The target was the HTH-type FeoC domain-containing transcriptional regulator from Sutterella sp. AM11-39: MSLLMDIQDYLRRYGTATQPELAQQFRTTFEMVEMVAETLRTKGKVRFTKVLPACASGACSGSCAQTPKHDEGKRVPVRVYEWIGTKP

The starting binder was a nanobody, numbered sequentially along its chain rather than by an antibody scheme: QVQLVESGGGLVQAGGSLRLSCAASGFRAGPLISAWYRQAPGKEREWVAAISPSGGTTKYADSVKGRFTISRDNAKNTVYLQMNSLKPEDTAVYYCYVLDERDYWGQGTQVTVSA

Predicted structure:
């Protein structure tokens, strides 16, 4: 089974998945996940969305709202892939 | 029969350059997602770079950004890895990878960078 087919089947089965989730699940890089997802998007099977990073502290009520971490680790939104293909 | 044949490996001094080629044959229609991986002795295989079927999108591992360039010539069904400013840590067997309904791997070509 190829990485392409594995990611496609996972998204079809679960509806959505994040880029880190797919990279971990299939032991591959964020970049390879994005390459596969872009291929699926151009075929009309997947769309991309973004969500803000979850708070790291566990006490989110104050710290998440106060400051984005501009210079620490260069935080970016998490890429989410959504299955929009039809059943065969 | 699907085959991937790498070439262009060898011994080079640090700071030097090499260009790897991966010639593909036996694939059905169309270009496919392609990538280069490498494996140093005693380490796990590591992704290096990837290129979209059209060649319009390229991605690189952080360790090689700015030094390596992946490209393709779809008329020849060949993917290239231009490696510049080579470092001893780039020493590895380099594998061509093509992503289709099945994963396809080349046999590997040795790249050795001496200090």
């Amino acid at each position: 089974m190829s990485l392409l087919m594995d990611i496609q089947d996972y998204l079809r089965r679960y509806g959505t998945a994040t880029q880190p989730e797919l990279a971990q699940q299939f032991r591959t890089t964020f970049e390879m996940v994005e390459m596969v997802a872009e291929t699926l998007r151009t075929k009309g099977k997947v769309r991309f969305t973004k969500v803000l990073p979850a708070c790291a502290s566990g006490a989110c009520s104050g710290s998440c709202a106060q400051t984005p971490k501009h210079d620490e680790g260069k935080r970016v939104p998490v890429r989410v892939y959504e299955w929009i293909g039809t059943k065969p | 029969q699907v085959q991937l044949v790498e070439s262009g490996g060898g011994l080079v001094q640090a700071g030097g350059s090499l260009r790897l080629s991966c010639a593909a044959s036996g694939f059905r229609a169309g270009p496919l997602i392609s990538a280069w991986y490498r494996q140093a002795p005693g380490k796990e295989r590591e992704w290096v770079a990837a290129i979209s079927p059209s060649g319009g999108t390229t991605k690189y591992a952080d360790s090689v950004k700015g030094r390596f360039t992946i490209s393709r010539d779809n008329a020849k069904n060949t993917v290239y890895l231009q490696m510049n400013s080579l470092k001893p840590e780039d020493t590895a067997v380099y594998y061509c990878y093509v992503l289709d309904e099945r994963d396809y791997w080349g046999q590997g070509t040795q790249v050795t960078v001496s200090a």

The site combined the target's N-terminus (Met1 to Leu4) with a largely helical stretch from Thr28 to Thr39, where greasy Met32, Met35 and Val36 lay beside acidic Glu31, Glu34 and Glu38. The nanobody met the N-terminus with CDR3, and the helix with CDR1, CDR2, framework Trp47 and Tyr97 of CDR3. All structures and binding changes described here were computed, not measured.

Versus the starting nanobody, the design carrying p.Ile33Leu and p.Asp100Tyr was probably the weaker binder. Ile33 in CDR1 had rested against target Met35 and Val36, while the backbone of Asp100 in CDR3 had hydrogen-bonded to target Ser2. The variant could not be placed reliably, and either mutation could have been responsible.

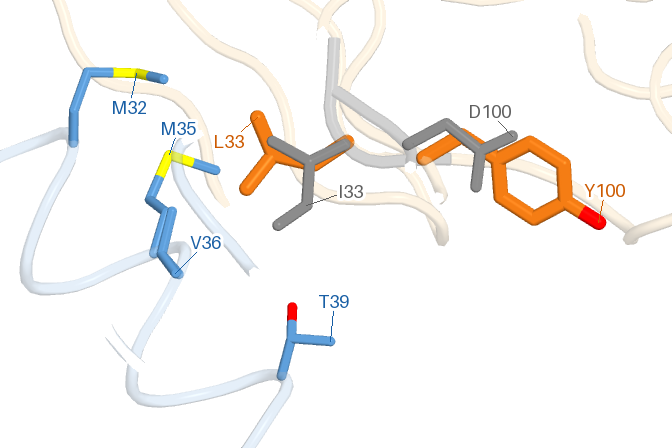
Mutations p.Ile33Leu and p.Asp100Tyr near target Met32, Met35, Val36 and Thr39, with old side chains gray, new ones orange and target residues blue. Throughout, dashed lines are the polar contacts of just the one model drawn; the text counts only contacts that most of the models share.

The CDR2 mutation p.Ile51Phe was best thought of as neutral for predicted binding. Both side chains only grazed target Met35, so the ring apparently had little to offer. Neighboring Ala50 gained contact with that methionine, but the starting sequence remained the working design.

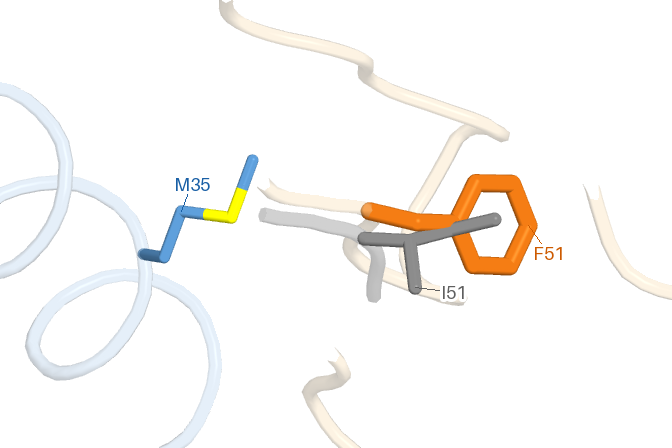
Mutation p.Ile51Phe beside target Met35.

Introduced into CDR3, p.Asp103Leu was a large setback for predicted binding. The aspartate had lain against target Ser2 and hydrogen-bonded to the backbone of target Leu3. Leucine cannot make that side-chain bond, which may explain why no dependable binding geometry emerged.

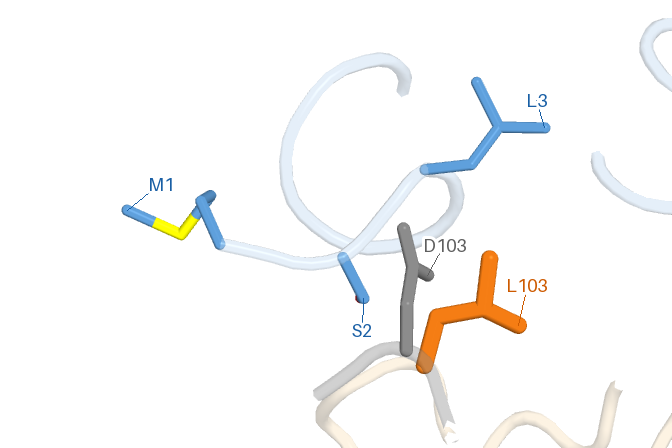
Mutation p.Asp103Leu near target Met1, Ser2 and Leu3, with the variant laid onto the earlier design's pose.

The thing to know about p.Leu32Tyr, in CDR1, was that it strengthened the modelled interaction. Neither residue touched the target consistently, and a salt bridge from binder Lys59 to target Glu34 disappeared, so the contacts did not explain the gain. Tyr32 entered the working design.

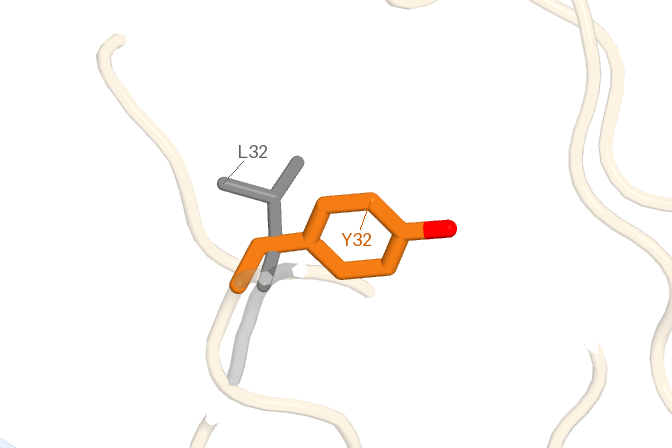
Mutation p.Leu32Tyr, with no target residue close enough to be drawn.

Against this working design, the variant with p.Ile33Thr and p.Ser52Arg was probably a far weaker binder, and its position on the target was uncertain. Threonine put a hydroxyl where isoleucine had covered target Met35 and Val36, and a long cation replaced a CDR2 serine that had only brushed Met35. Either could have disturbed this greasy patch.

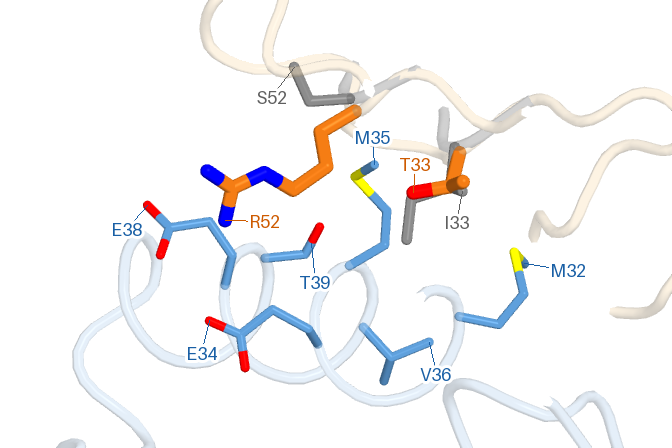
Mutations p.Ile33Thr and p.Ser52Arg near target Met35, Val36 and Glu38, with the variant laid onto the earlier design's pose.

Together, p.Thr57Ser and p.Arg102Ser amounted to an upgrade in predicted binding. In CDR2, Thr57 had skimmed target Met35, whereas Ser57 hydrogen-bonded to target Glu38, and binder Lys59 gained a salt bridge to the same carboxylate. Position 102 in CDR3 stayed marginal to target Ser2. The new bonds offered a plausible explanation, although neither mutation was tested alone. Both were carried forward.

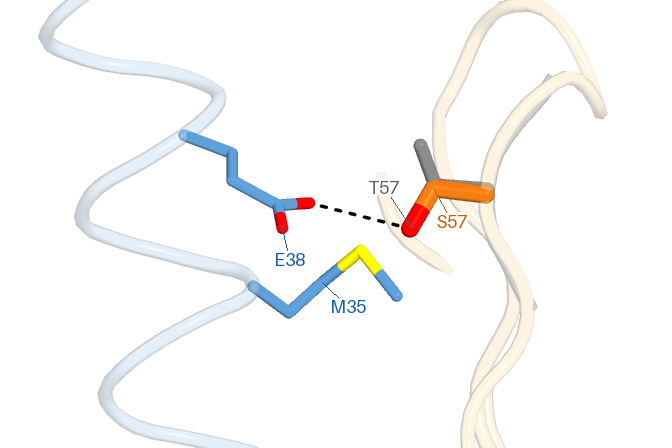
Mutation p.Thr57Ser beside target Met35 and Glu38.

Introduced next, p.Pro53Tyr with p.Glu101Thr was a setback for computed binding. Thr101 in CDR3 kept the backbone hydrogen bond to target Ser2, but Tyr53 in CDR2 lost proline's light touch on target Thr39. Two contacts of the working design also vanished, binder Ile33 with target Thr39 and binder Ala35 with target Met32, while framework Asp62 came near the like charge of target Glu31. The nanobody seemed to sit less snugly on the helix.

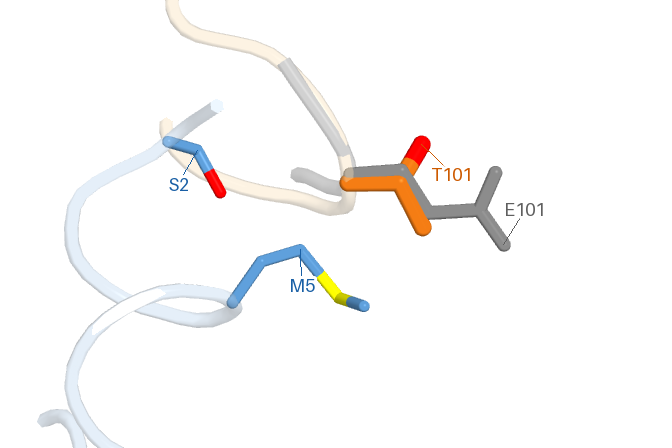
Mutation p.Glu101Thr near target Ser2 and Met5.

The pair p.Ser52Arg and p.Leu99Pro greatly weakened the modelled interaction. Arg52 reached target Met35 and Glu38, but binder Ser57 lost its bond to Glu38 and binder Ile33 left target Thr39. In CDR3, Leu99 had nestled against target Ser2, Leu3 and Leu4, whereas proline only skirted the leucines and Met32. New contacts, including a salt bridge from binder Lys59 to target Glu34, apparently could not compensate.

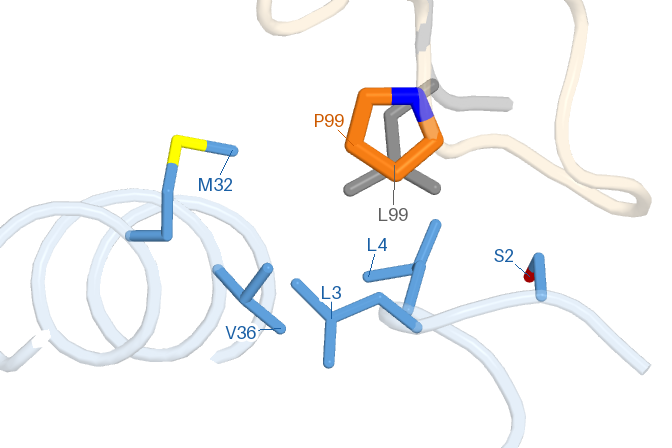
Mutation p.Leu99Pro near target Ser2, Leu3, Leu4 and Met32.

Versus the working design, the p.Ser57Val and p.Lys59Tyr variant was probably the weaker binder. Tyrosine preserved the CDR2 lysine's contact with target Glu31, Glu34 and Met35, but had no charge to pair with Glu38. Valine had no hydroxyl to offer it either. Losing both bonds to that glutamate was the likely cost.

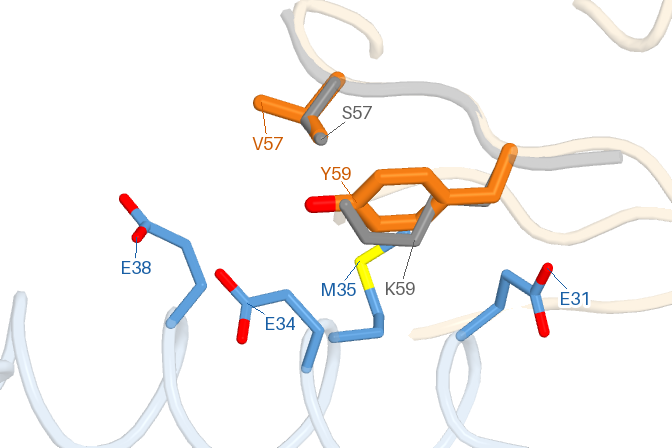
Mutations p.Lys59Tyr and p.Ser57Val facing target Glu31, Glu34, Met35 and Glu38.

The CDR3 combination of p.Tyr97Phe and p.Ser102Asn could be regarded as neutral for predicted binding. Phenylalanine met target Met32 as tyrosine had, suggesting that the ring mattered more than its hydroxyl. Asn102 made only glancing contact with target Met1 and Ser2. Neither mutation was retained.

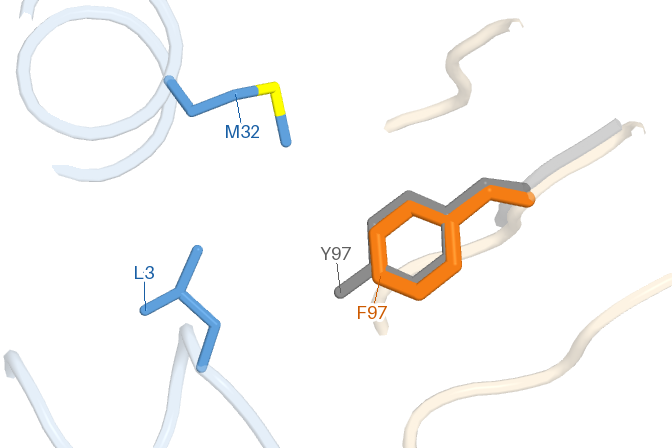
Mutation p.Tyr97Phe beside target Leu3 and Met32.

Introduced alone, p.Lys59Leu was a severe setback for computed binding, leaving no trustworthy model of the complex. Lysine had lain along target Glu31, Glu34 and Met35 and ended in a salt bridge to Glu38. A shorter, uncharged side chain presumably suited such acidic surroundings poorly.

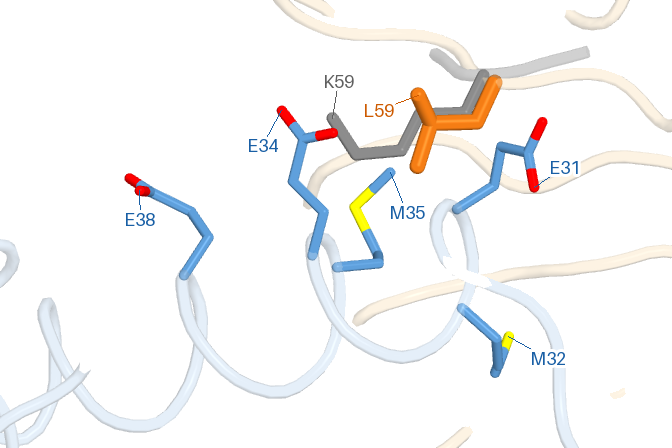
Mutation p.Lys59Leu near target Glu31, Glu34, Met35 and Glu38.

The mutation p.Asp103Leu, now made in the current working design, greatly weakened the predicted interaction. Again the variant could not be positioned with confidence. Its failure in both backgrounds supported the inference that the aspartate's hydrogen bond to the backbone of target Leu3 anchored CDR3.

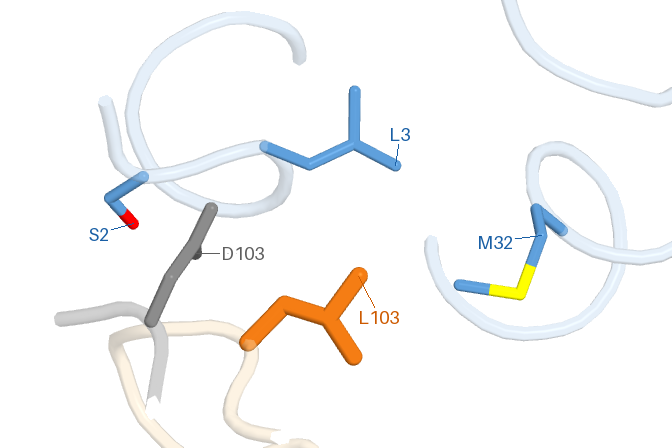
Mutation p.Asp103Leu near target Ser2, Leu3 and Met32.

Compared with the working design, the p.Lys59Pro variant was probably a much weaker binder. Proline still touched target Glu31 and Met35, but reached neither Glu34 nor Glu38. Binder Ser57 also lost its bond to Glu38, and binder Ile33 its contact with target Thr39, suggesting that the disturbance spread along the helix.

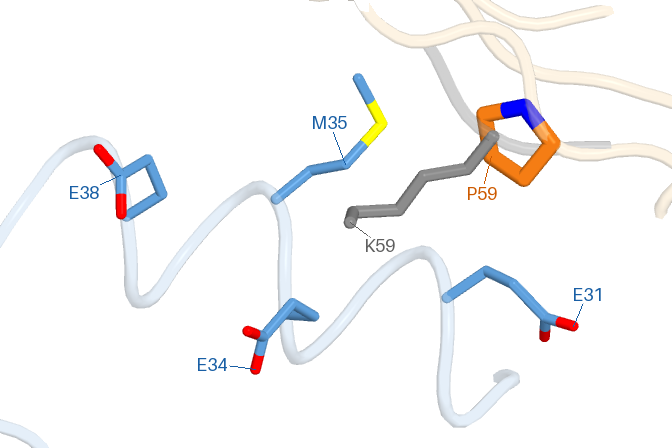
Mutation p.Lys59Pro facing target Glu31, Glu34, Met35 and Glu38.

Taken together, p.Ile33Met and p.Lys59Arg were a steep downgrade in predicted binding, and no convincing docked arrangement was found. The mutations preserved hydrophobicity over target Met35, Val36 and Thr39 and positive charge near target Glu38, respectively. Shape therefore seemed to matter at one or both positions.

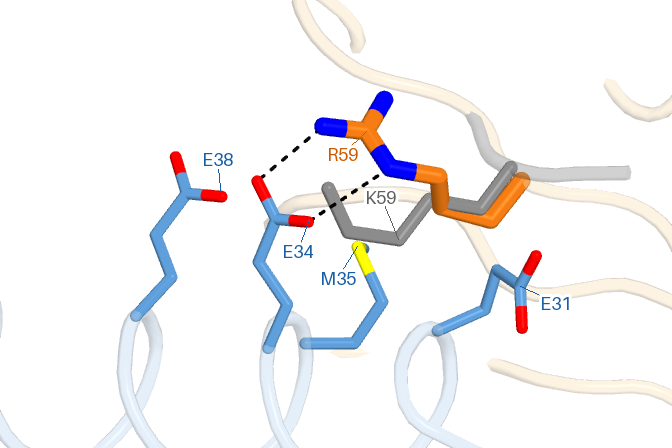
Mutation p.Lys59Arg near target Glu31, Glu34, Met35 and Glu38.

Introduced into CDR2, p.Pro53Val with p.Ser57Gly was a setback for modelled binding. Glycine gave up the hydrogen bond to target Glu38, and binder Lys59 switched its salt bridge from Glu38 to Glu34, apparently an inadequate exchange. Neither Val53 nor binder Ile33 held contact with target Thr39, echoing the earlier design that replaced Pro53.

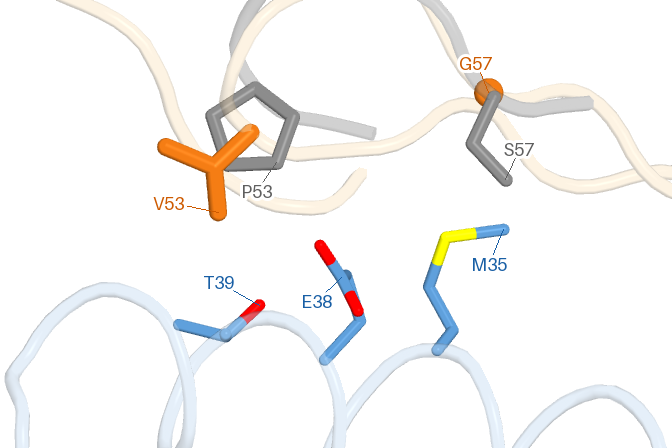
Mutations p.Ser57Gly and p.Pro53Val near target Met35, Glu38 and Thr39.

The thing to know about p.Tyr97Asp with p.Leu99Glu was that the pair sharply weakened the predicted interaction. Carboxylates replaced the side chains that had covered target Met32, Leu3 and Leu4, and the binding mode became uncertain. Burying charge against these nonpolar residues would be expected to be costly.

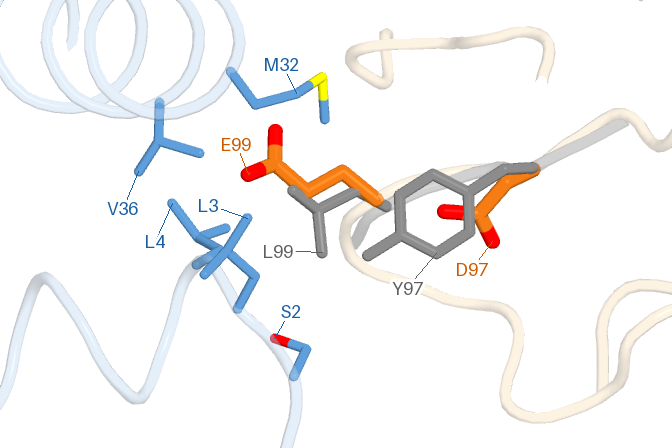
Mutations p.Leu99Glu and p.Tyr97Asp near target Leu3, Leu4 and Met32, with the variant laid onto the earlier design's pose.

Versus the working design, the p.Leu99Ile and p.Asp100Ala variant was probably a far stronger binder. Isoleucine stayed against target Leu3 and Leu4 while giving up Ser2. Ala100 kept the hydrogen bond to Ser2, which used the binder's backbone and needed no carboxylate, though Glu101 lost its own. The contacts did not account for so large a gain; a better hydrophobic fit or the removal of a charge might have contributed. Both mutations joined the working design.

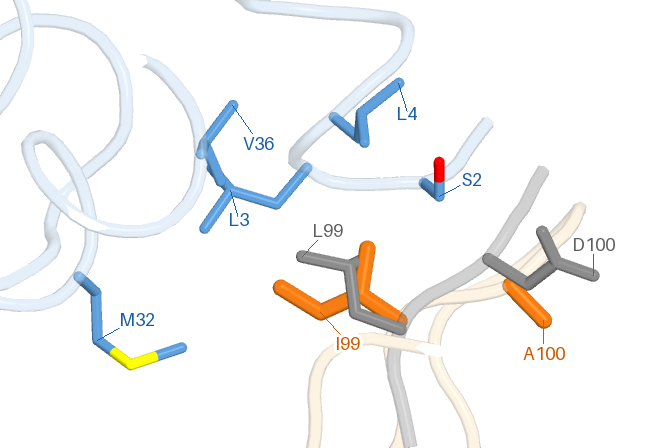
Mutations p.Leu99Ile and p.Asp100Ala near target Ser2, Leu3 and Leu4.

The pairing of p.Ile33Leu with p.Lys59Arg was a major downgrade in predicted binding. Leu33 still met target Met35 and Val36 but missed Thr39. Arg59 formed salt bridges to both target Glu34 and Glu38, though it no longer lay snugly against Glu34. An extra ion pair thus did not guarantee a better interface, and the loss could not be assigned to either mutation alone.

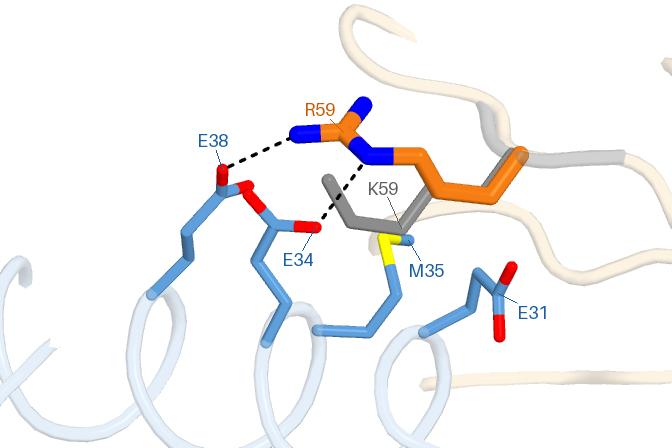
Mutation p.Lys59Arg facing target Glu31, Glu34, Met35 and Glu38.

The best design overall carried p.Leu32Tyr, p.Thr57Ser, p.Leu99Ile, p.Asp100Ala and p.Arg102Ser. It had a confidently modelled interface and was predicted to bind far better than the starting nanobody: QVQLVESGGGLVQAGGSLRLSCAASGFRAGPYISAWYRQAPGKEREWVAAISPSGGSTKYADSVKGRFTISRDNAKNTVYLQMNSLKPEDTAVYYCYVIAESDYWGQGTQVTVSA

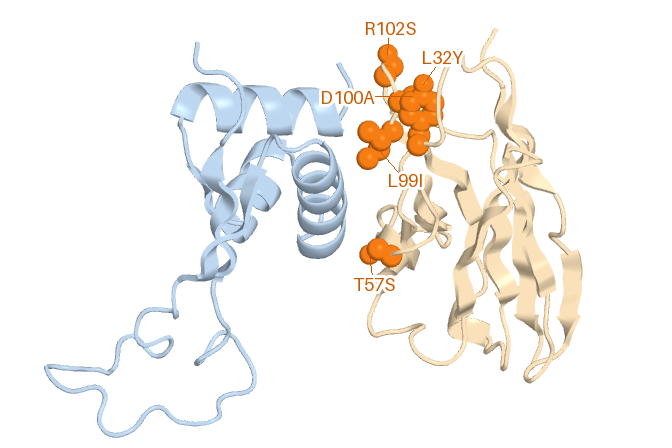
The whole final complex, with the target pale blue, the binder pale orange and side chains that differ from the start as orange spheres.

The predictions favored a binder that covered the target's greasy helical face and secured polar anchors on either side. Binder Ile33 lay over target Met35, Val36 and Thr39, while Ala35, Trp47 and an aromatic ring at 97 surrounded target Met32. Target Glu38 was best served by a serine at binder position 57 and a lysine at 59. At the target's N-terminus, the preferred combination was hydrophobic Ile99 against Leu3 and Leu4, small Ala100 offering its backbone to Ser2, and Asp103 bonded to the backbone of Leu3. Binder Tyr32 helped without steady contact, and positions 51 and 102 appeared tolerant.

The clearest changes to avoid were leucine at binder position 103 and leucine or proline at 59. Designs that replaced Ile33, Pro53 or Ser57, put arginine at 52, tyrosine or arginine at 59, proline at 99, or acids at 97 and 99 also had weaker predicted binding, although those mutations were only ever seen in pairs.